Biochemist: The target is DNA-binding protein HU from Bacteroidota: MTKAEVVKSIADTTGVDRQEVLQVVEAFMDTVKNAMSQGDNVYLRGFGSFVVKERAEKTARNISKQTTIIVPARKVPTFKPSKAFTAMIK

The starting nanobody is: QVQLQESGGGLVQAGGSLRLSCAASGRAVSDLVMGWYRQAPGKERELVATIFLTGKTVYADSVRGRFTIARDNAKNTVYLQMNSLNPEDTAVYYCNAEGEDDETGEIIDYWGQGTQVTVSS

Backbone model:
């Protein structure tokens, strides 16, 4: 299901004009991205949470060169579904 | 903190009706995602019904058309009206609320202690 199909489905369900739905959907995505880029999580009861997780720095071996490299710590955006959402999935 | 108290369980004959109540304290039910779950002996806890902040409802396929979830904001209570009961509906029924941690905003599940529903043939 594409973004365009999501927008059409919402417009059909709510009766809201498709162009207005598109603007709201894009604003929602931007709001989530901006919050997470600032280190804030987004918690949506009944749906789930957008959570920034940190992957720790770790040492890895380059087997082909027989050397050790450092994989730097990084932040990863993730989605954690709520119980109500998880329970809907068979 | 949110506290949930179920009531209305009991013994009922097949084809009968029963209404469960879940009284909430600490938070308005209109500001919570409320749900009913059930667990039969030897089975996993399963979703029965959910009511969302907007009043939208979702039901398990096994109860659709027979059960109705509803809110009464004045009494801060959520109900599960169960009609056309059959022996397979026999279970402990649990009320659930999804709220948030006051300090972190993280989603927290609150549970009642459960109420037994037994449907005899």
């Amino acid at each position: 299901m594409t973004k365009a199909e999501v927008v059409k489905s919402i417009a059909d369900t709510t009766g809201v004009d498709r162009q207005e739905v598109l603007q709201v959907v894009e604003a929602f995505m931007d709001t989530v991205k901006n919050a997470m880029s600032q280190g804030d999580n987004v918690y949506l009861r009944g749906f789930g949470s957008f959570v920034v997780k940190e992957r720790a720095e770790k040492t890895a071996r380059n087997i082909s060169k027989q050397t050790t490299i450092i994989v730097p710590a990084r932040k990863v955006p993730t989605f954690k579904p709520s119980k109500a959402f998880t329970a809907m999935i068979k | 903190q949110v506290q949930l108290q179920e009531s209305g369980g009991g013994l009922v004959q097949a084809g009968g009706s029963l209404r469960l109540s879940c009284a909430a304290s600490g938070r308005a039910v209109s500001d919570l995602v409320m749900g009913w779950y059930r667990q039969a002996p030897g089975k996993e806890r399963e979703l029965v019904a959910t009511i969302f902040l907007t009043g939208k409802t979702v039901y398990a396929d096994s109860v659709r058309g027979r059960f109705t979830i509803a809110r009464d904001n004045a009494k801060n209570t959520v109900y599960l009206q169960m009609n056309s009961l059959n022996p397979e509906d026999t279970a402990v029924y649990y009320c659930n609320a999804e709220g948030e941690d006051d300090e972190t905003g993280e989603i927290i599940d609150y549970w009642g202690q459960g109420t037994q529903v037994t449907v005899s043939s």

Every structure and binding effect here is a computed prediction, not a measurement.

Numbering sequentially along each chain, the first variant changes binder leucine 53 to glutamine in CDR2 and glutamate 106 to phenylalanine in CDR3. What happens?

Structural biologist: The starting design has no reliable placement on HU, so neither residue has assignable contacts. The variant ranks worse, and its placement is also uncertain.

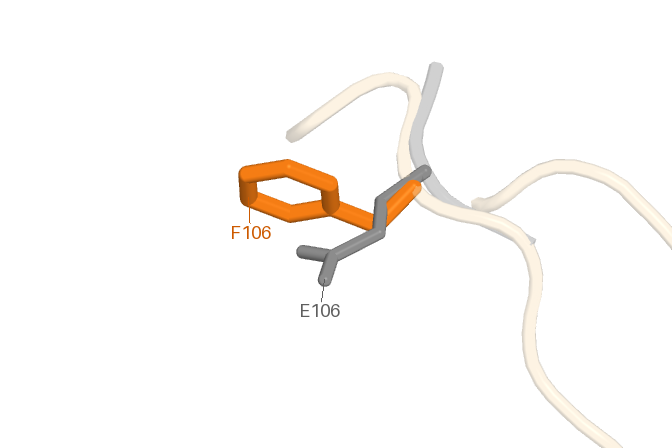
Glutamate 106 to phenylalanine, old binder superposed on the new pose; close-ups show old side chains gray, new ones orange and any target residues blue. Only one of the repeated predictions is pictured each time, with dashes for its possible hydrogen bonds; the text goes by what most predictions agree on, which may be fewer bonds.

Biochemist: What about threonine 50 to arginine, in CDR2?

Structural biologist: Thr50 has no known partner. Predicted binding is weaker, with no dependable structure to explain why.

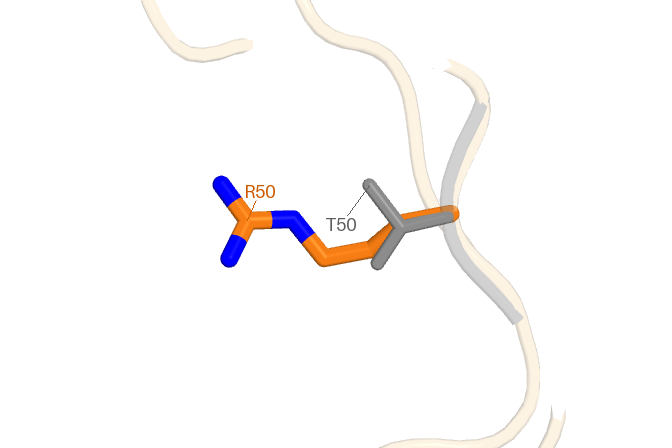
Threonine 50 to arginine, old binder superposed on the new pose.

Biochemist: And glutamate 98 to aspartate, in CDR3?

Structural biologist: Glu98's contacts are unresolved too. The substitution is computed to be unfavorable. Aspartate keeps the charge, so reach may matter, but the pose remains doubtful.

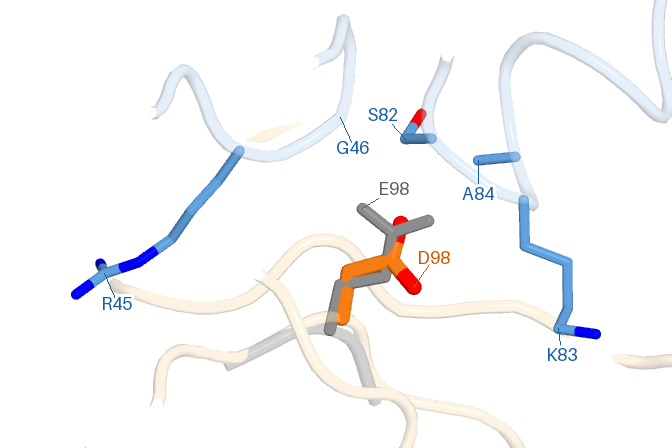
Glutamate 98 to aspartate, with target Arg45, Gly46, Ser82, Lys83 and Ala84.

Biochemist: Valine 33 to tyrosine in CDR1, with glutamate 98 to leucine?

Structural biologist: Neither original residue can be placed against HU. This variant ranks worse, still without a clear binding mode, and I cannot separate the two effects.

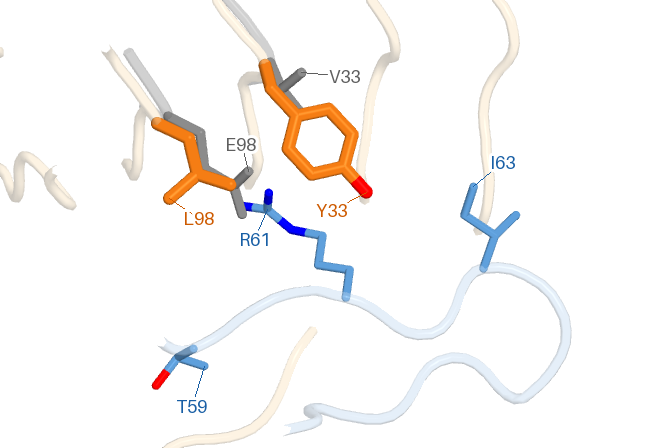
Valine 33 to tyrosine and glutamate 98 to leucine, binders superposed, with target Thr59, Arg61 and Ile63.

Biochemist: How does glutamate 98 to glycine fare?

Structural biologist: From the same unresolved start, the modelled interaction gets weaker. No trustworthy contacts emerge, although three losing variants at this position suggest that glutamate offers something useful.

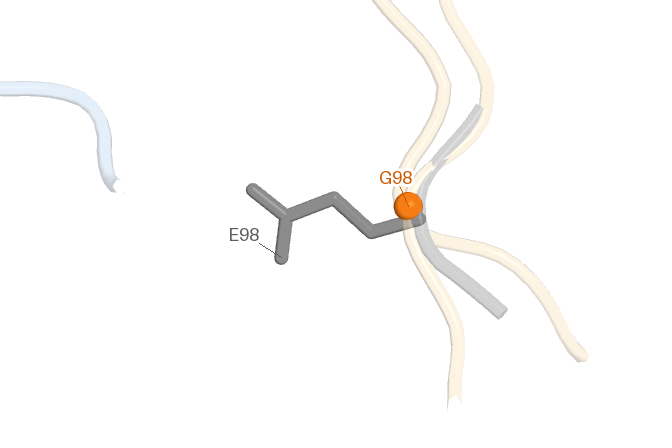
Glutamate 98 to glycine, old binder superposed on the new pose.

Biochemist: Aspartate 109 to methionine, in CDR3?

Structural biologist: Asp109 has no assignable partner. The variant is expected to be a weaker binder, and its uncertain placement offers no reason. The starting design remains the running best.

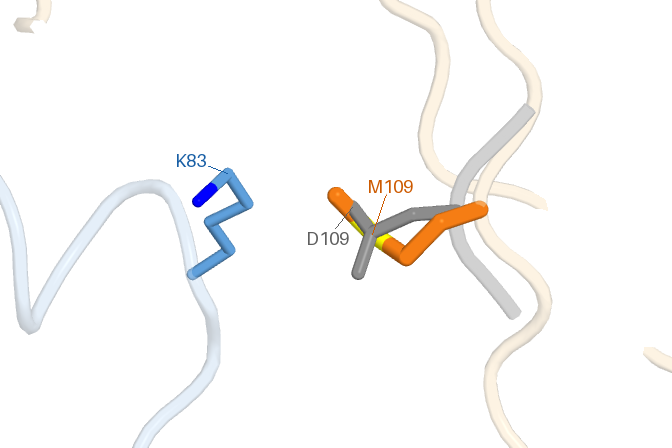
Aspartate 109 to methionine, with target Lys83.

Biochemist: What about glutamate 100 to asparagine with isoleucine 108 to valine, both in CDR3?

Structural biologist: Neither has defined contacts beforehand. Predicted binding is far stronger, and this becomes the running best. The nanobody now adopts a credible pose, where Asn100 hydrogen-bonds to target Arg45 and rests against it, while Val108 makes no lasting contact. An amide oxygen suits arginine's hydrogen-bond donors, but neither substitution is tested alone, so the gain belongs to the pair.

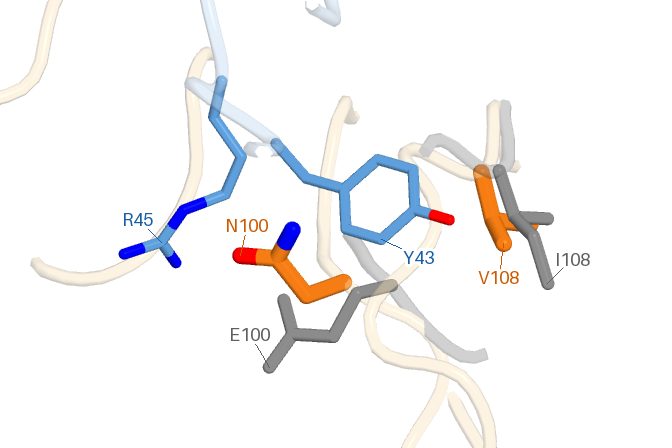
Glutamate 100 to asparagine and isoleucine 108 to valine, with target Tyr43 and Arg45.

Biochemist: On that background, lysine 56 to phenylalanine in CDR2?

Structural biologist: Lys56 has no persistent contact with HU. The variant ranks better, so Phe56 is carried forward. Its ring lies against Met88 in a target helix, probably a good hydrophobic match. Binder Phe52 also gains contact with target Ala84 and Met88, and binder Leu53 meets target Arg45 as binder Val33 loses it.

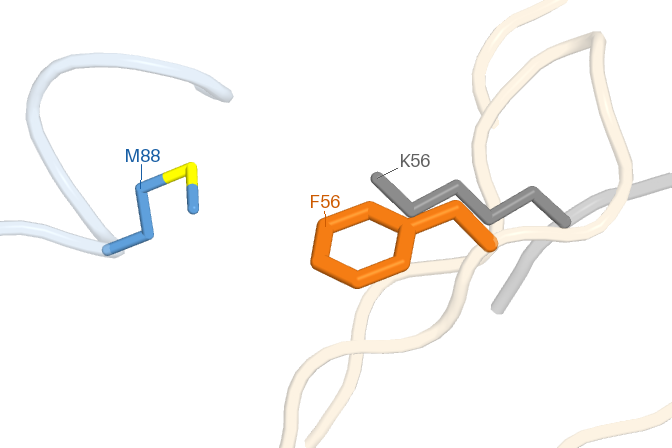
Lysine 56 to phenylalanine, with target Met88.

Biochemist: Threonine 104 to serine, in CDR3?

Structural biologist: Thr104 only grazes target Tyr43. Predicted binding is essentially unchanged, and threonine stays. Serine brushes the same residue, suggesting that the methyl group contributes little.

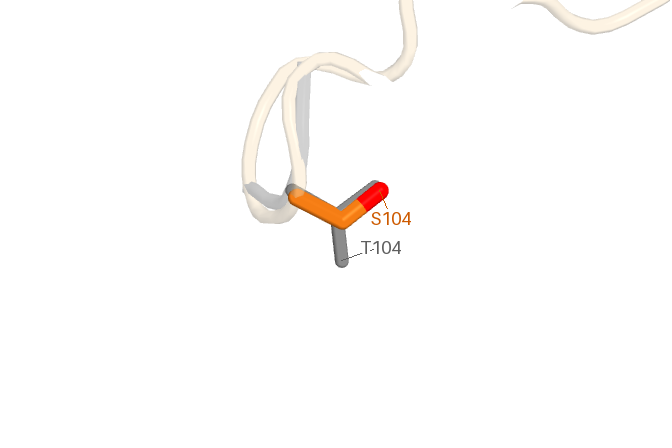
Threonine 104 to serine in close-up.

Biochemist: And phenylalanine 52 to leucine, in CDR2?

Structural biologist: Phe52 sits against target Gly46, Ala84 and Met88. The modelled interaction gets much weaker. Leucine keeps only a glancing contact with Met88, so the broad ring seems necessary to fill that space.

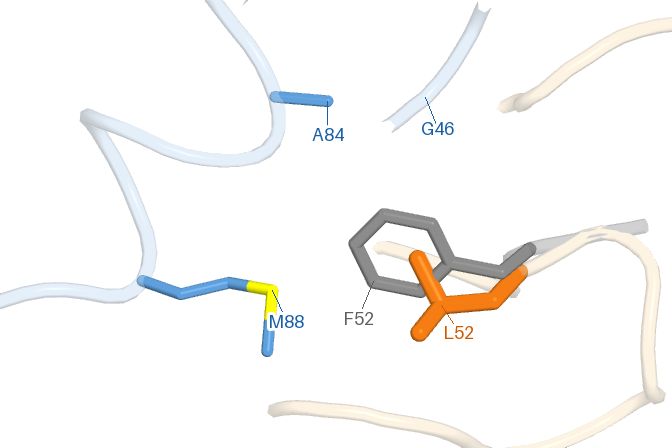
Phenylalanine 52 to leucine, with target Gly46, Ala84 and Met88.

Biochemist: Leucine 53 to phenylalanine, together with asparagine 100 to isoleucine?

Structural biologist: Both original residues lean on target Arg45, and Asn100 hydrogen-bonds to it. The pair is computed to be strongly unfavorable. Both replacements still touch Arg45, but the hydrogen bond disappears, and binder Ile107 loses target Ser82. Lost polarity, added bulk or both could be responsible.

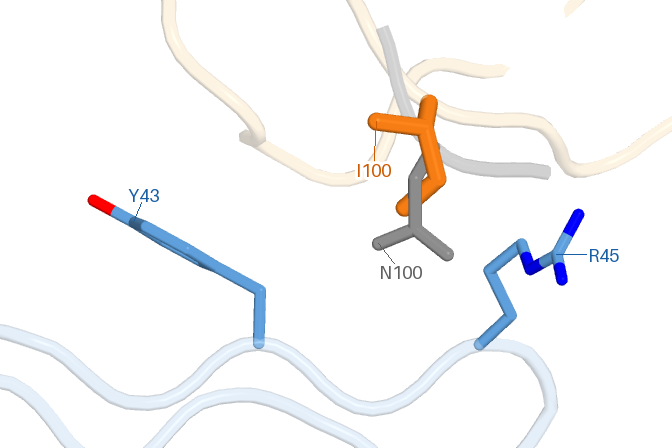
Asparagine 100 to isoleucine, with target Tyr43 and Arg45.

Biochemist: What of phenylalanine 56 to leucine, with aspartate 102 to proline in CDR3?

Structural biologist: Phe56 contacts target Met88, while Asp102 has no regular partner. The variant ranks about the same and is not kept. Neither new residue holds a contact, so the contacts don't explain why giving up the ring costs so little.

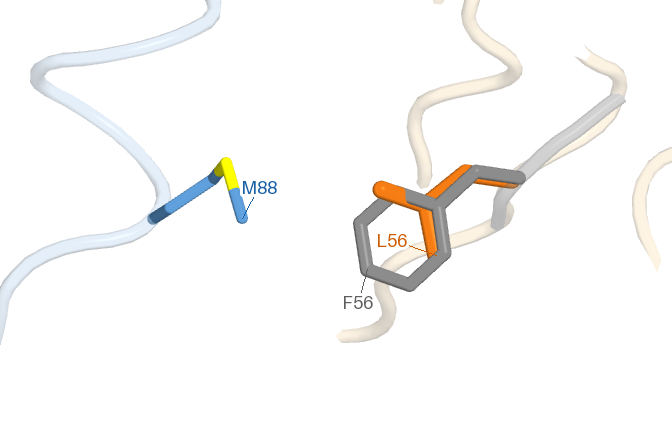
Phenylalanine 56 to leucine, with target Met88.

Biochemist: Leucine 53 to tryptophan?

Structural biologist: Leu53 lies against target Arg45. This variant is expected to be a far weaker binder. Tryptophan still touches Arg45, but binder Asn100 loses its hydrogen bond there. The large ring may disturb the arrangement around the arginine, as phenylalanine may have done.

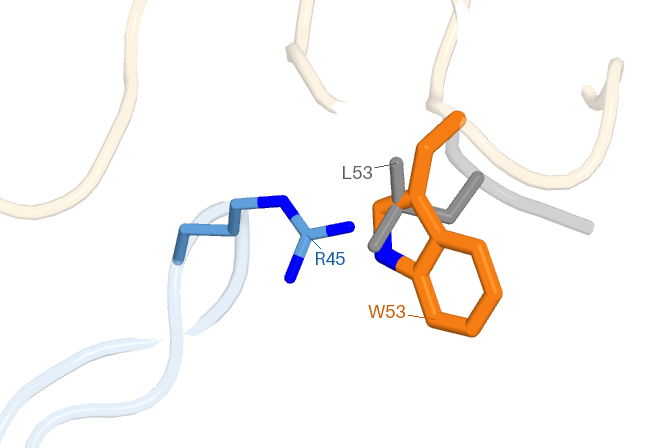
Leucine 53 to tryptophan, with target Arg45.

Biochemist: How about glutamate 106 to lysine?

Structural biologist: Glu106 rests on target Tyr43. The modelled interaction hardly changes, and the running best stands. Lysine makes the same contact, which suggests that charge matters little here.

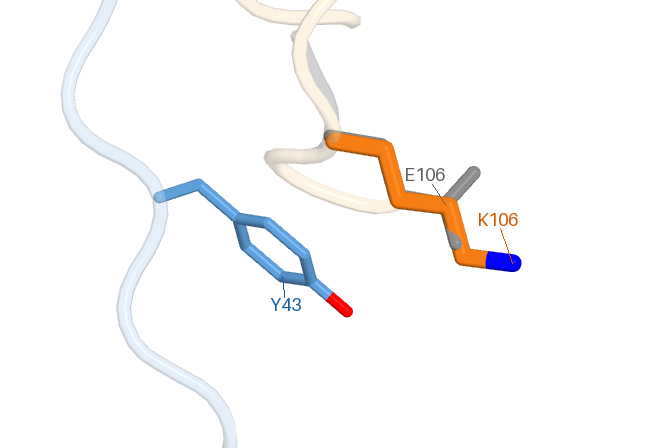
Glutamate 106 to lysine, with target Tyr43.

Biochemist: Aspartate 31 to proline, in CDR1?

Structural biologist: Asp31 forms a salt bridge and a backbone hydrogen bond with target Arg45. Predicted binding is weaker. Proline retains the backbone bond, and binder Glu98 gains packing against target Ala84, but the lost charge pairing probably outweighs that.

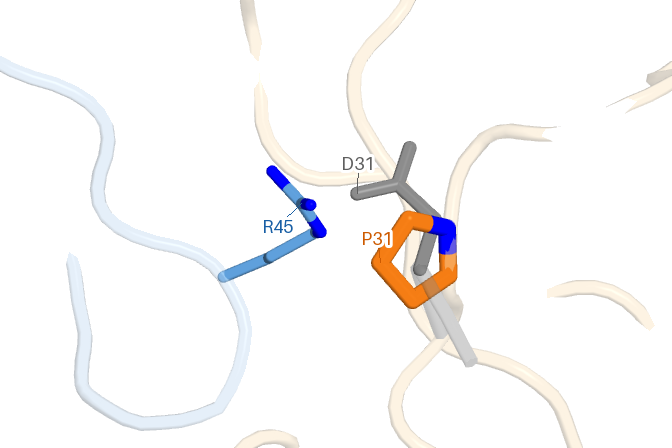
Aspartate 31 to proline, with target Arg45.

Biochemist: And aspartate 109 to asparagine?

Structural biologist: In the running best, Asp109 lies against target Lys83. The substitution is computed to be favorable and is carried forward. Asn109 touches the same lysine, so the contacts leave the gain unexplained. Simply removing the charge may not suffice, since methionine ranks worse here, albeit in the starting design.

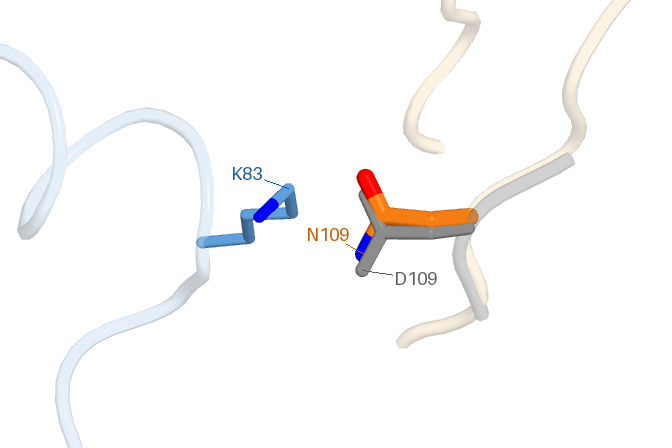
Aspartate 109 to asparagine, with target Lys83.

Biochemist: Alanine 28 to serine, in CDR1?

Structural biologist: Ala28 makes no sustained contact with HU. The variant ranks about level, so alanine stays. Serine finds no partner either. Binder Asp31 loses its salt bridge to target Arg45, a reason for caution about that bridge's importance.

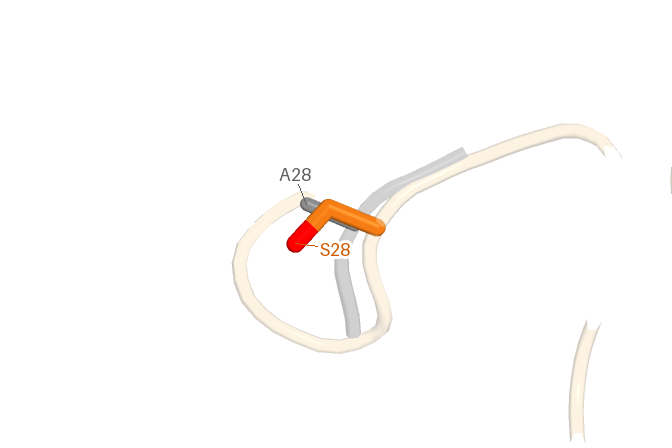
Alanine 28 to serine in close-up.

Biochemist: What does aspartate 102 to proline do alone?

Structural biologist: Asp102 does not consistently reach HU. The substitution is computed to be roughly neutral and is not kept. Proline also stays clear of the target, and new packing between binder Glu98 and target Ala84 brings no evident benefit.

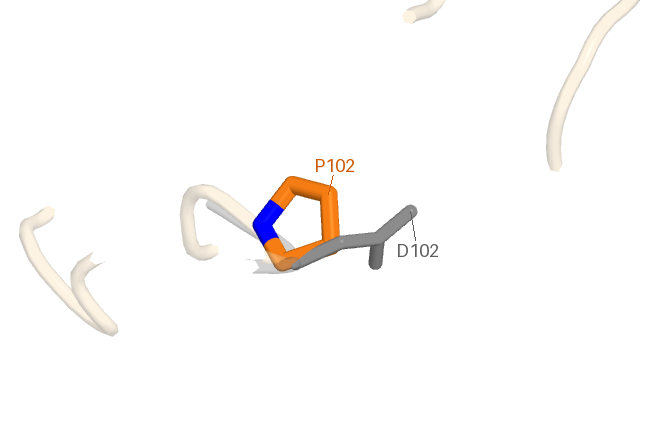
Aspartate 102 to proline in close-up.

Biochemist: Asparagine 100 to threonine?

Structural biologist: Asn100 both touches and hydrogen-bonds to target Arg45. The modelled interaction gets weaker. Threonine keeps the packing but loses the bond, as isoleucine does, suggesting that the amide's reach and geometry matter.

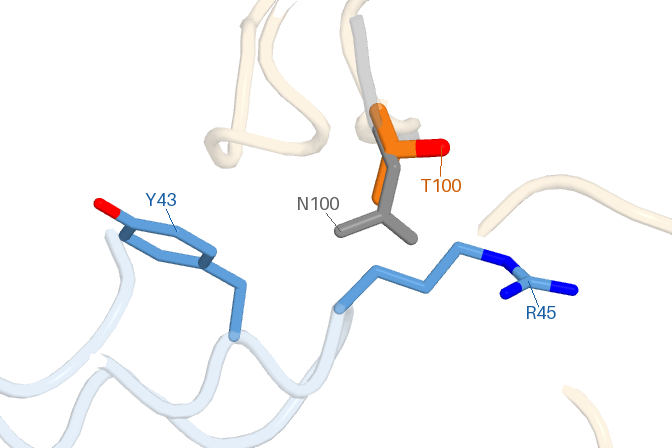
Asparagine 100 to threonine, with target Tyr43 and Arg45.

Biochemist: Which design is best overall?

Structural biologist: The one combining lysine 56 to phenylalanine, glutamate 100 to asparagine, isoleucine 108 to valine and aspartate 109 to asparagine. Its predicted binding is far stronger than the starting design's, and its interface is modelled with confidence.

Its sequence is: QVQLQESGGGLVQAGGSLRLSCAASGRAVSDLVMGWYRQAPGKERELVATIFLTGFTVYADSVRGRFTIARDNAKNTVYLQMNSLNPEDTAVYYCNAEGNDDETGEIVNYWGQGTQVTVSS

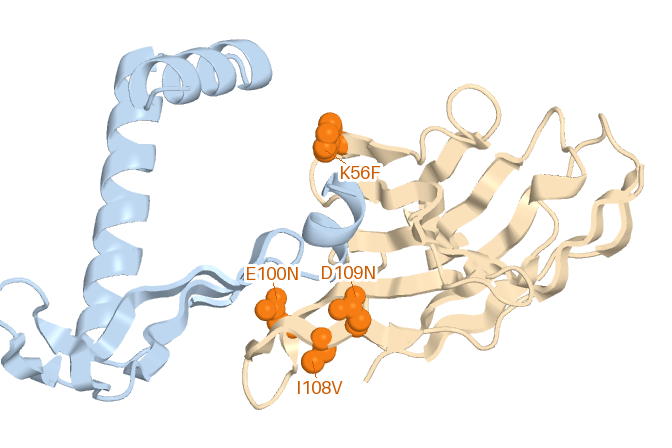
The whole final complex, with the target pale blue, the binder pale orange and side chains that differ from the start as orange spheres.

Biochemist: What does this target want from a binder?

Structural biologist: Around target Arg45, the predictions favor a precise fit: a hydrogen-bonding amide at binder position 100, a compact aliphatic leucine at 53 and, less certainly, an acid at 31.

On the target helix, they favor hydrophobic cover, especially an aromatic ring at binder position 52, spanning target Ala84, Met88 and the nearby loop residue Gly46. Binder Phe56 and Val58 also cover Met88, though Phe56 appears more replaceable than Phe52. Neutral, polar Asn109 is preferred beside target Lys83, and the nanobody's framework residues Tyr37, Leu47 and Trp111 collectively cover target Lys83 and Ala87.

Binder Glu98 hydrogen-bonds to target Ser82 and the backbone of Gly46, Lys83 and Ala84, which probably calls for glutamate's full length, although its replacements all come before a reliable pose. Binder Ile107 adds nonpolar packing across target Tyr43, Leu44, Arg45, Gly48 and Ser82, but is never varied.

In the binder, the predictions argue against shrinking 52, putting a bulky ring at 53, replacing Glu98 or giving up the hydrogen bond from 100. They are largely indifferent to the single substitutions at 28, 102, 104 and 106.